# Fitting a nanobody to a bacterial acyl-CoA thioesterase

An arginine sits in a helix near the C-terminus of this bacterial acyl-CoA thioesterase, offering a binder both a charged tip and a long, greasy stem. Around it lie leucines, an exposed glycine and a glutamate. We follow a nanobody against this site, one swap at a time. Every structure and outcome here is computed, from an assessment of the modelled interface, and none is measured.

Target: MITAEITVTAQFYDLDPMQVVWHGNYPRFLEEARCALLNLIGYNYVEMEQSGYLWPIVDMRLKYVRPIRFAQTVTVEAKLVEYENRLRVDYRIRDQATGEVLTKASTIQLAVAAKTQELCIECPAALVDRVKRLLP

Starting nanobody: QVQLVESGGGLVQPGGSLRLSCVDSRSLGDNIIRNWYRQAPGKERELVAALGLGDVTMYADSVKGRFTISRDNAKNTVYLQMRDLKPEDTAVYYCNLHDALDPDFNPWGQGTQVTVSS

The two are predicted to dock like this:
């Protein structure tokens, strides 16, 4: 299974008045993990642009199971779950020390042809072929 | 034409260590994804480790914590450090490269045998 992981330590500027990470900062953590996953595949922003496709996020879901606190170090795992018709990534944020799941998330991206601005019903070969090189 | 040459395989006892090397005949940039695969007799080839762009790593669950992929660009070499070897690790190990910006660049090495046996 294709996965990548990053580490994030919550900073004072990530917090809200409740002294936990503000719910609006989580997409930034997800994006960093997604970029690590895409670098593993070899299809991050530079390669996407070269291939002639745009990849807007069309759906994002987060479930805040437990808060992330100041100075807490967490791991953010991105797992590639769909790649043929849409680009779906599932995420888990865990306490680094205990492995406890703090956040569950998912994103869906669709391909848009850059020249025509038309939505692709299926993912282009540029993504699919690169993913398949990493699969058994 | 690119040639990949694997080395460092051999016979080792369970619990032992080996370091595989894969030398590319030409200088490689930062756009290269570097992979180690293995194939045991009668089984399908499987990805063991990958070193992606920005040195992001991925490992098969069966080797996580025991194997480490790395590179030395000055030597045009990718490594697989294998520790705590088990009989299940017995296979031919293959080096494979992909250029993220040139999909047709996908060379394979000839393979190096690793045998873990008492």
């Amino acid at each position: 299974m294709i996965t990548a992981e990053i580490t994030v330590t919550a900073q004072f500027y990530d917090l809200d008045p409740m002294q936990v990470v503000w719910h609006g900062n989580y997409p930034r953590f997800l994006e960093e993990a997604r970029c690590a996953l895409l670098n593993l595949i070899g299809y991050n922003y530079v390669e996407m642009e070269q291939s002639g496709y745009l990849w807007p996020i069309v759906d994002m879901r987060l479930k805040y199971v437990r808060p992330i606190r100041f100075a807490q170090t967490v791991t953010v795992e991105a797992k590639l779950v769909e790649y043929e018709n849409r680009l779906r990534v599932d995420y888990r944020i865990r306490d680094q020390a205990t492995g406890e799941v703090l956040t569950k998330a998912s994103t869906i991206q669709l391909a848009v042809a850059a020249k025509t601005q038309e939505l692709c019903i299926e993912c282009p070969a540029a993504l699919v072929d690169r993913v398949k090189r990493l699969l058994p | 034409q690119v040639q990949l040459v694997e080395s460092g395989g051999g016979l080792v006892q369970p619990g032992g260590s080996l370091r595989l090397s894969c030398v590319d005949s030409r200088s490689l940039g930062d756009n290269i994804i570097r992979n180690w695969y293995r194939q045991a007799p009668g089984k399908e080839r499987e990805l063991v480790a990958a070193l992606g762009l920005g040195d992001v790593t991925m490992y098969a669950d069966s080797v996580k914590g025991r194997f480490t992929i790395s590179r030395d660009n000055a030597k045009n070499t990718v490594y697989l450090q294998m520790r705590d070897l088990k009989p299940e690790d017995t296979a031919v190990y293959y080096c494979n490269l992909h250029d993220a910006l040139d999909p047709d660049f996908n060379p394979w090495g000839q393979g190096t045998q690793v045998t873990v046996s008492s």

Numbering runs sequentially along each chain, without an antibody scheme. The arginine is the target's R133, initially contacted by the nanobody's Y37, H98 and P103. Each mutant is compared with the incumbent, the best design so far.

## A to Y at position 100

The nanobody's A100, in CDR3, rests against the target's G42 and E47, and its backbone hydrogen-bonds to target R130. With tyrosine here, predicted affinity decreases sharply. The mutant cannot be placed reliably on the target, perhaps because the ring needs more room than this spot offers.

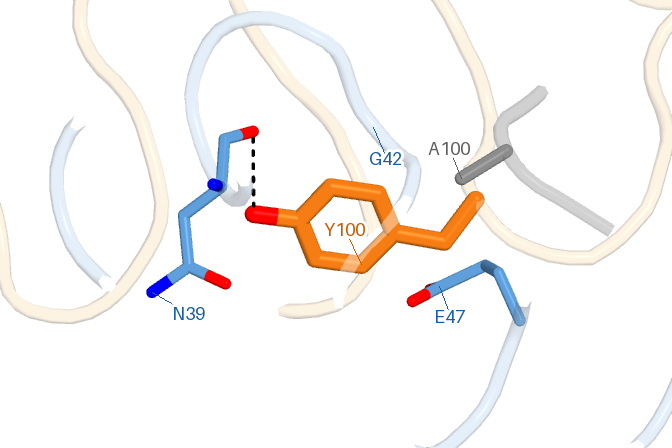
A100Y near target N39, G42 and E47, with the old side chain gray, the new one orange and target residues blue. Dashes in these pictures mark polar contacts in a single prediction; a bond that most other predictions lack is treated as absent in the text.

## H to L at position 98

H98, also in CDR3, lies against the target's R133. The leucine mutant outperforms in silico and becomes the incumbent.

L98 keeps that contact. The nanobody's N96 gains a hydrogen bond to R133, its I33 reaches target G42, and its P103 trades a backbone bond to R133 for contact with target R130. Leucine plausibly suits the arginine's hydrocarbon stem while leaving the tip accessible to polar partners.

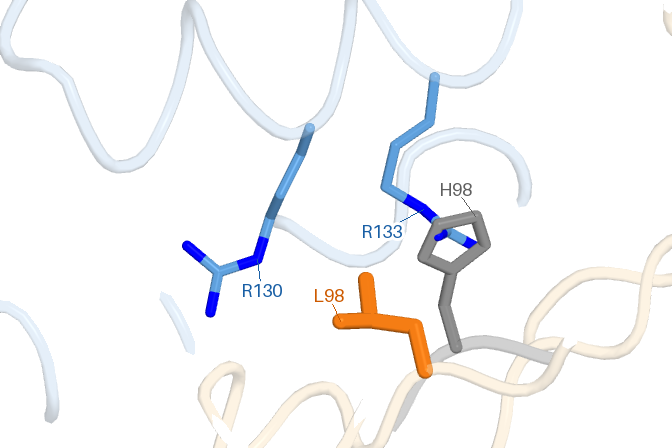
H98L beside target R130 and R133.

## P to L at position 103

The CDR3 proline now touches the target's R130. Swapping it for leucine is predicted to diminish binding. L103 still meets R130, but the nanobody's N96 and N106 lose their hydrogen bonds to R133. Proline restricts the backbone, so it may hold the loop in a shape that positions those asparagines.

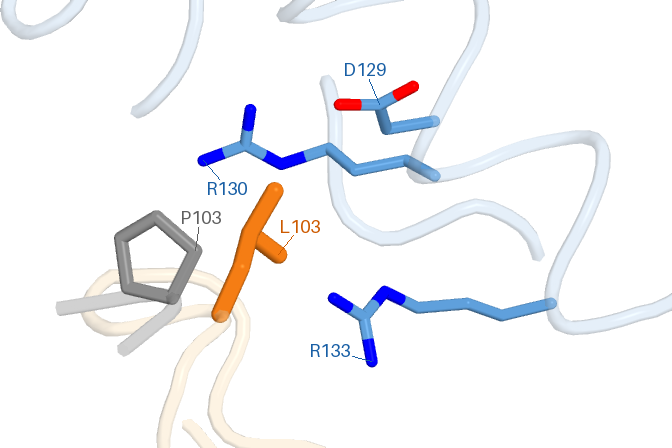
P103L with target D129, R130 and R133.

## L to F at position 53

In CDR2, L53 covers the target's N39 and G42 and makes a backbone-to-backbone hydrogen bond with N39. Phenylalanine underperforms badly in silico. No trustworthy binding arrangement emerges, though one guess is that a rigid ring fits poorly where the two backbones come so close.

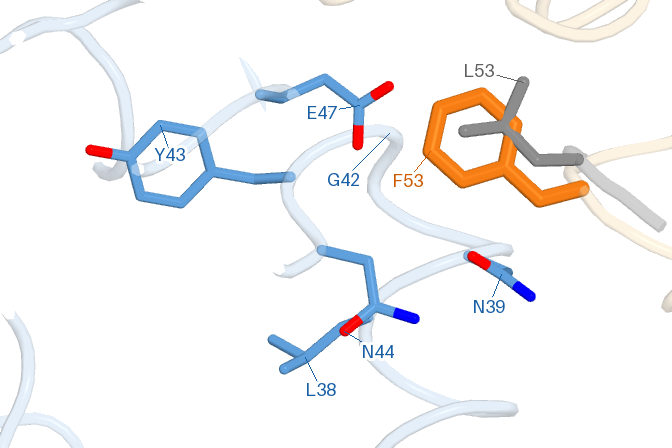
L53F laid onto the earlier design's pose, among target L38, N39, G42, Y43, N44 and E47.

## V to S at position 56

CDR2's V56 sits against A36 and L40, on a target helix. Predicted affinity decreases with serine. S56 still touches L40 and adds a hydrogen bond to the backbone of A36, which apparently does not repay the loss of valine's nonpolar bulk.

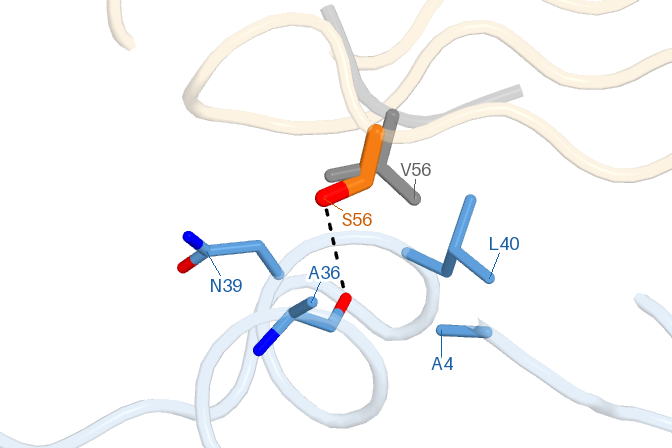
V56S near target A4, A36, N39 and L40.

## L to N at position 53

This swap replaces the leucine over target N39 and G42 with a polar residue of similar size. It is predicted to diminish binding greatly, and the modelled complex is too uncertain to read contacts from. Since asparagine and phenylalanine both fail, the position seems to care about chemistry as well as shape.

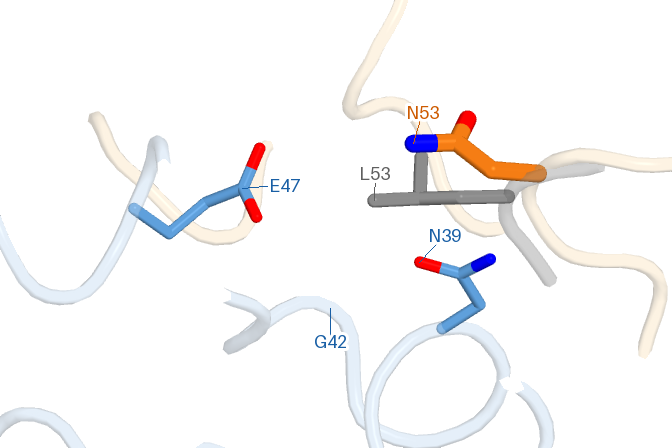
L53N laid onto the earlier design's pose, beside target N39, G42 and E47.

## V to A at position 56

Alanine trims the valine that contacts target A36 and L40. Predicted affinity decreases steeply.

A56 still touches both, but contacts shift elsewhere. The nanobody's L47 leaves target L134, its N96 loses the bond to R133, and its P103 switches from R130 back to R133, while its I33 picks up target I41. Valine may act as a spacer that seats the whole nanobody, with serine's hydrogen bond partly compensating for its absence.

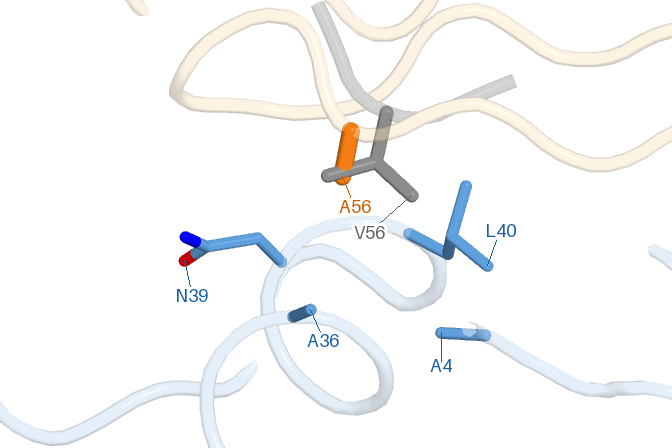
V56A with target A4, A36, N39 and L40.

## N to E at position 106

N106, in CDR3, hydrogen-bonds to the target's R133. The glutamate mutant underperforms in silico, even though E106 lies against R133 and forms a salt bridge with it. The contacts do not explain this, although exposed charge pairs often gain little over their interactions with water.

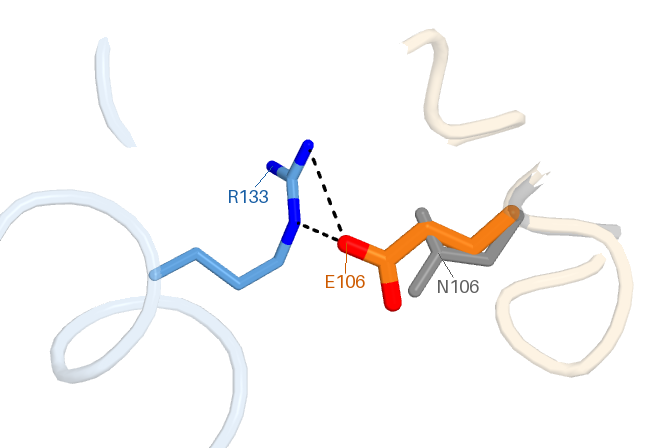
N106E next to target R133.

## I to L at position 33

CDR1's I33 touches the target's G42. Changing it to leucine is predicted to boost binding, and this mutant takes over as the incumbent, carrying L98 with it.

L33 meets the same glycine, and the nanobody's P103 eases away from target R130. No new contact accounts for the gain. Leucine branches farther from the backbone than isoleucine, which might let it settle more comfortably on this loop.

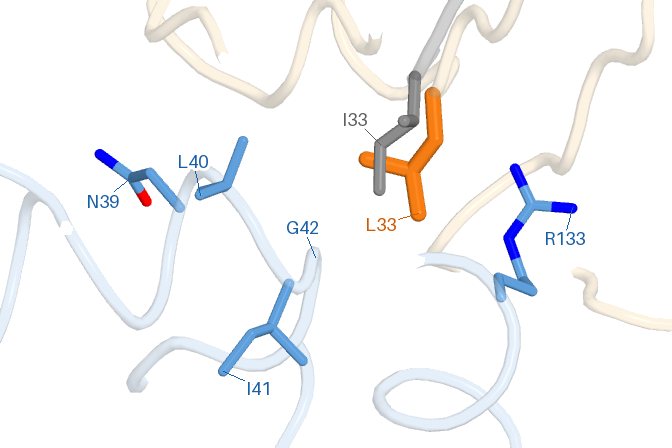
I33L among target N39, L40, I41, G42 and R133.

## L to W at position 98

Tryptophan replaces the leucine that lies along target R133, and predicted affinity decreases.

W98 spreads across the target's D129, R130 and R133. The nanobody's L33 and N35 now reach R133, the latter with a hydrogen bond, but N96 and N106 lose theirs. The large ring seems to rearrange the arginine's partners, giving broader contact but a poorer fit.

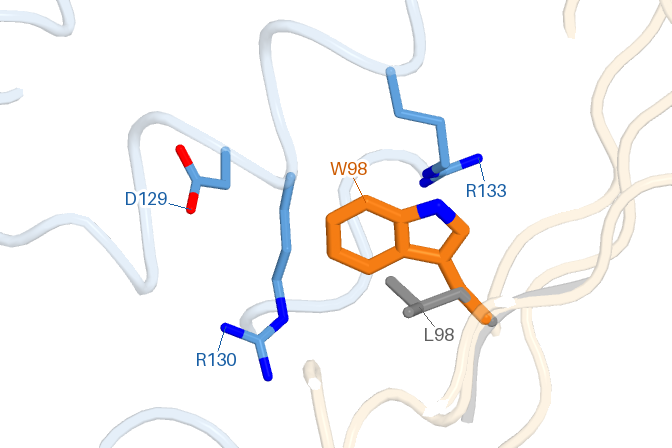
W98, the product of L98W, with target D129, R130 and R133.

## L to R at position 53

Here the leucine on target N39 and G42 becomes long and positively charged. The mutant underperforms in silico. R53 retains its contact and backbone bond with N39 and forms a salt bridge to target E47, but it leaves G42. Covering that glycine may be worth more than the charge pair.

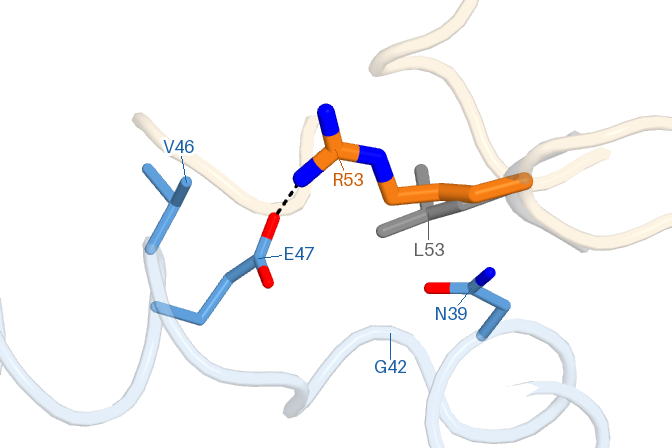
L53R near target N39, G42, V46 and E47.

## A to V at position 100

In the incumbent, A100 touches target E47, with its backbone bonded to target R130. Valine leaves predicted affinity about the same, and the incumbent stays.

V100 contacts G42 and E47, and the nanobody's L33 reaches target I41. However, the R130 bond disappears, and the nanobody's L101 lets go of target E47 and Q50. Gains and losses seem to cancel, so there is probably room for modest growth, though not for tyrosine.

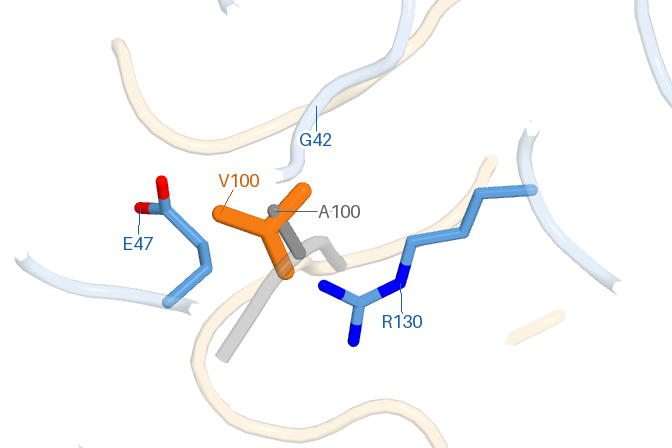
A100V beside target G42, E47 and R130.

## L to Y at position 97

CDR3's L97 only grazes the target's R133. The tyrosine mutant performs on a par with the incumbent in silico and is not kept. Y97 is just as marginal a contact, suggesting that this side chain has little to do with the interface.

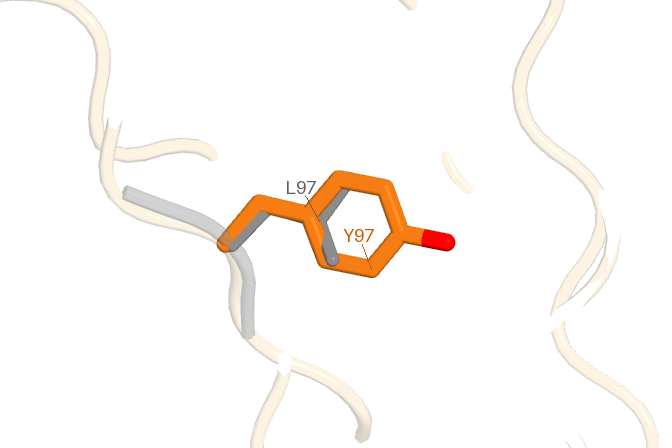
L97Y, with no target residue close enough to be drawn.

## M to L at position 58

M58, in CDR2, touches a hydrophobic cluster formed by the target's I2, L40 and L134. Predicted binding is essentially unchanged with leucine, so methionine stays. L58 loses I2 but holds the two leucines, which are probably the more important partners.

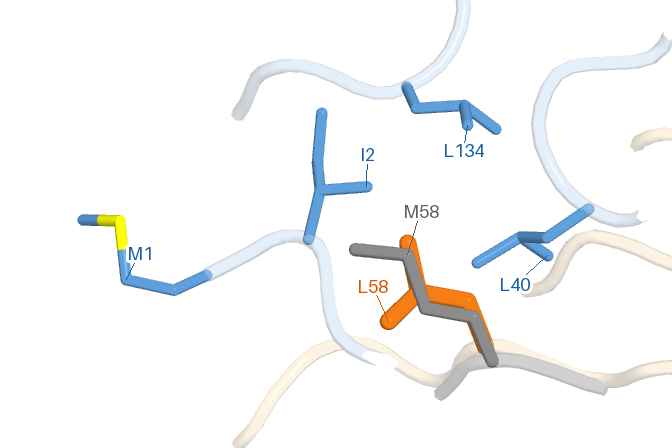
M58L with target M1, I2, L40 and L134.

## P to N at position 103

By now the nanobody's P103 merely brushes target R130. Asparagine here is predicted to diminish binding.

N103 makes fuller contact with R130, and the nanobody's L33 and V56 pick up target I41 and N39, respectively. But its N96 loses the bond to R133, its L101 leaves target E47, and its Y37 shifts from the backbone of R133 to that of L134. Both proline replacements cost the N96 bond, supporting a role in shaping the loop.

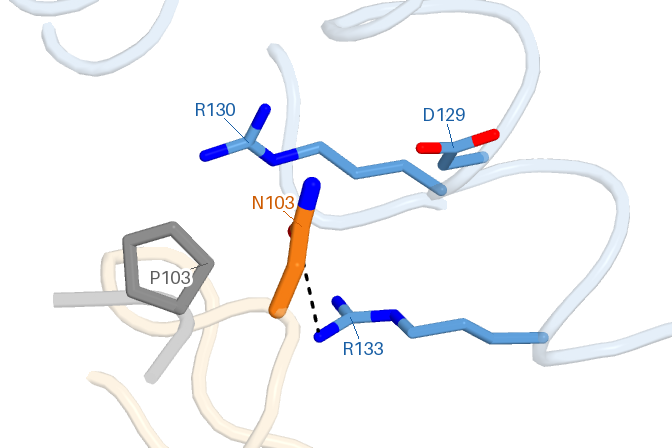
P103N near target D129, R130 and R133.

## L to K at position 53

Lysine takes the place of the leucine covering target N39 and G42. Predicted affinity decreases. Like arginine, K53 keeps its hold on N39 and makes a salt bridge with target E47 while giving up G42. The long hydrocarbon stems of these two residues may partly mimic leucine, which would explain why they fare less badly than asparagine.

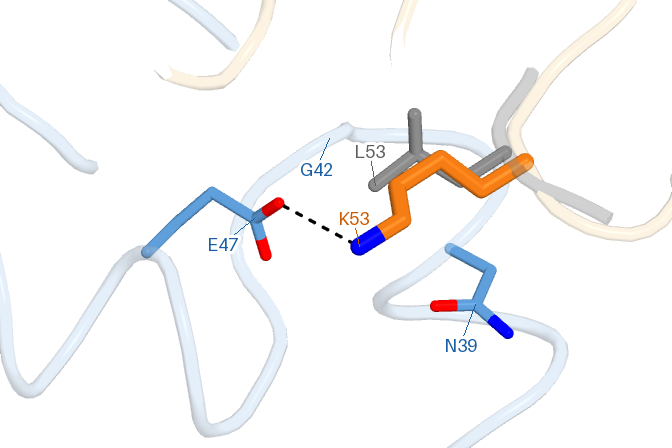
L53K beside target N39, G42 and E47.

## The resulting design

The best design overall carries two swaps, H to L at position 98 and I to L at position 33. It far outperforms the starting nanobody in silico, and its interface is predicted with confidence.

Final nanobody: QVQLVESGGGLVQPGGSLRLSCVDSRSLGDNILRNWYRQAPGKERELVAALGLGDVTMYADSVKGRFTISRDNAKNTVYLQMRDLKPEDTAVYYCNLLDALDPDFNPWGQGTQVTVSS

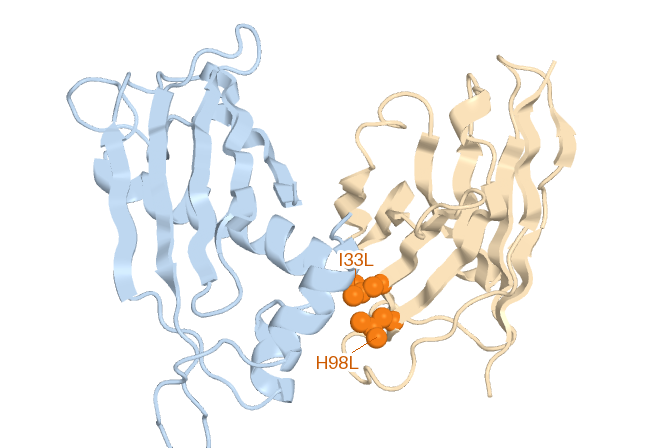
The whole final complex, with the target pale blue, the nanobody pale orange and the side chains that differ from the start as orange spheres.

## What this target wants

Around the target's R133, the predictions favor a medium-sized aliphatic residue at nanobody position 98 and neutral hydrogen-bond partners at 96 and 106, with Y37 bonding to the arginine's backbone. They also favor proline at 103, apparently for loop shape.

Over the target's N39 and G42, leucine is preferred at nanobody positions 33 and 53, with the backbone of 53 bonded to N39. The hydrophobic patch around target L40 and L134 is met by valine at 56, methionine or leucine at 58, and the framework's L47. Near target E47 and Q50, a small residue at 100 works alongside L101.

The predictions argue against large aromatics at 53, 98 and 100, against shrinking 56, and against polar residues at 53. Salt bridges to E47 or R133 bring no predicted benefit in the mutants that form them. In these models, a well-fitting nonpolar side chain counts for more than an added contact or charge pair.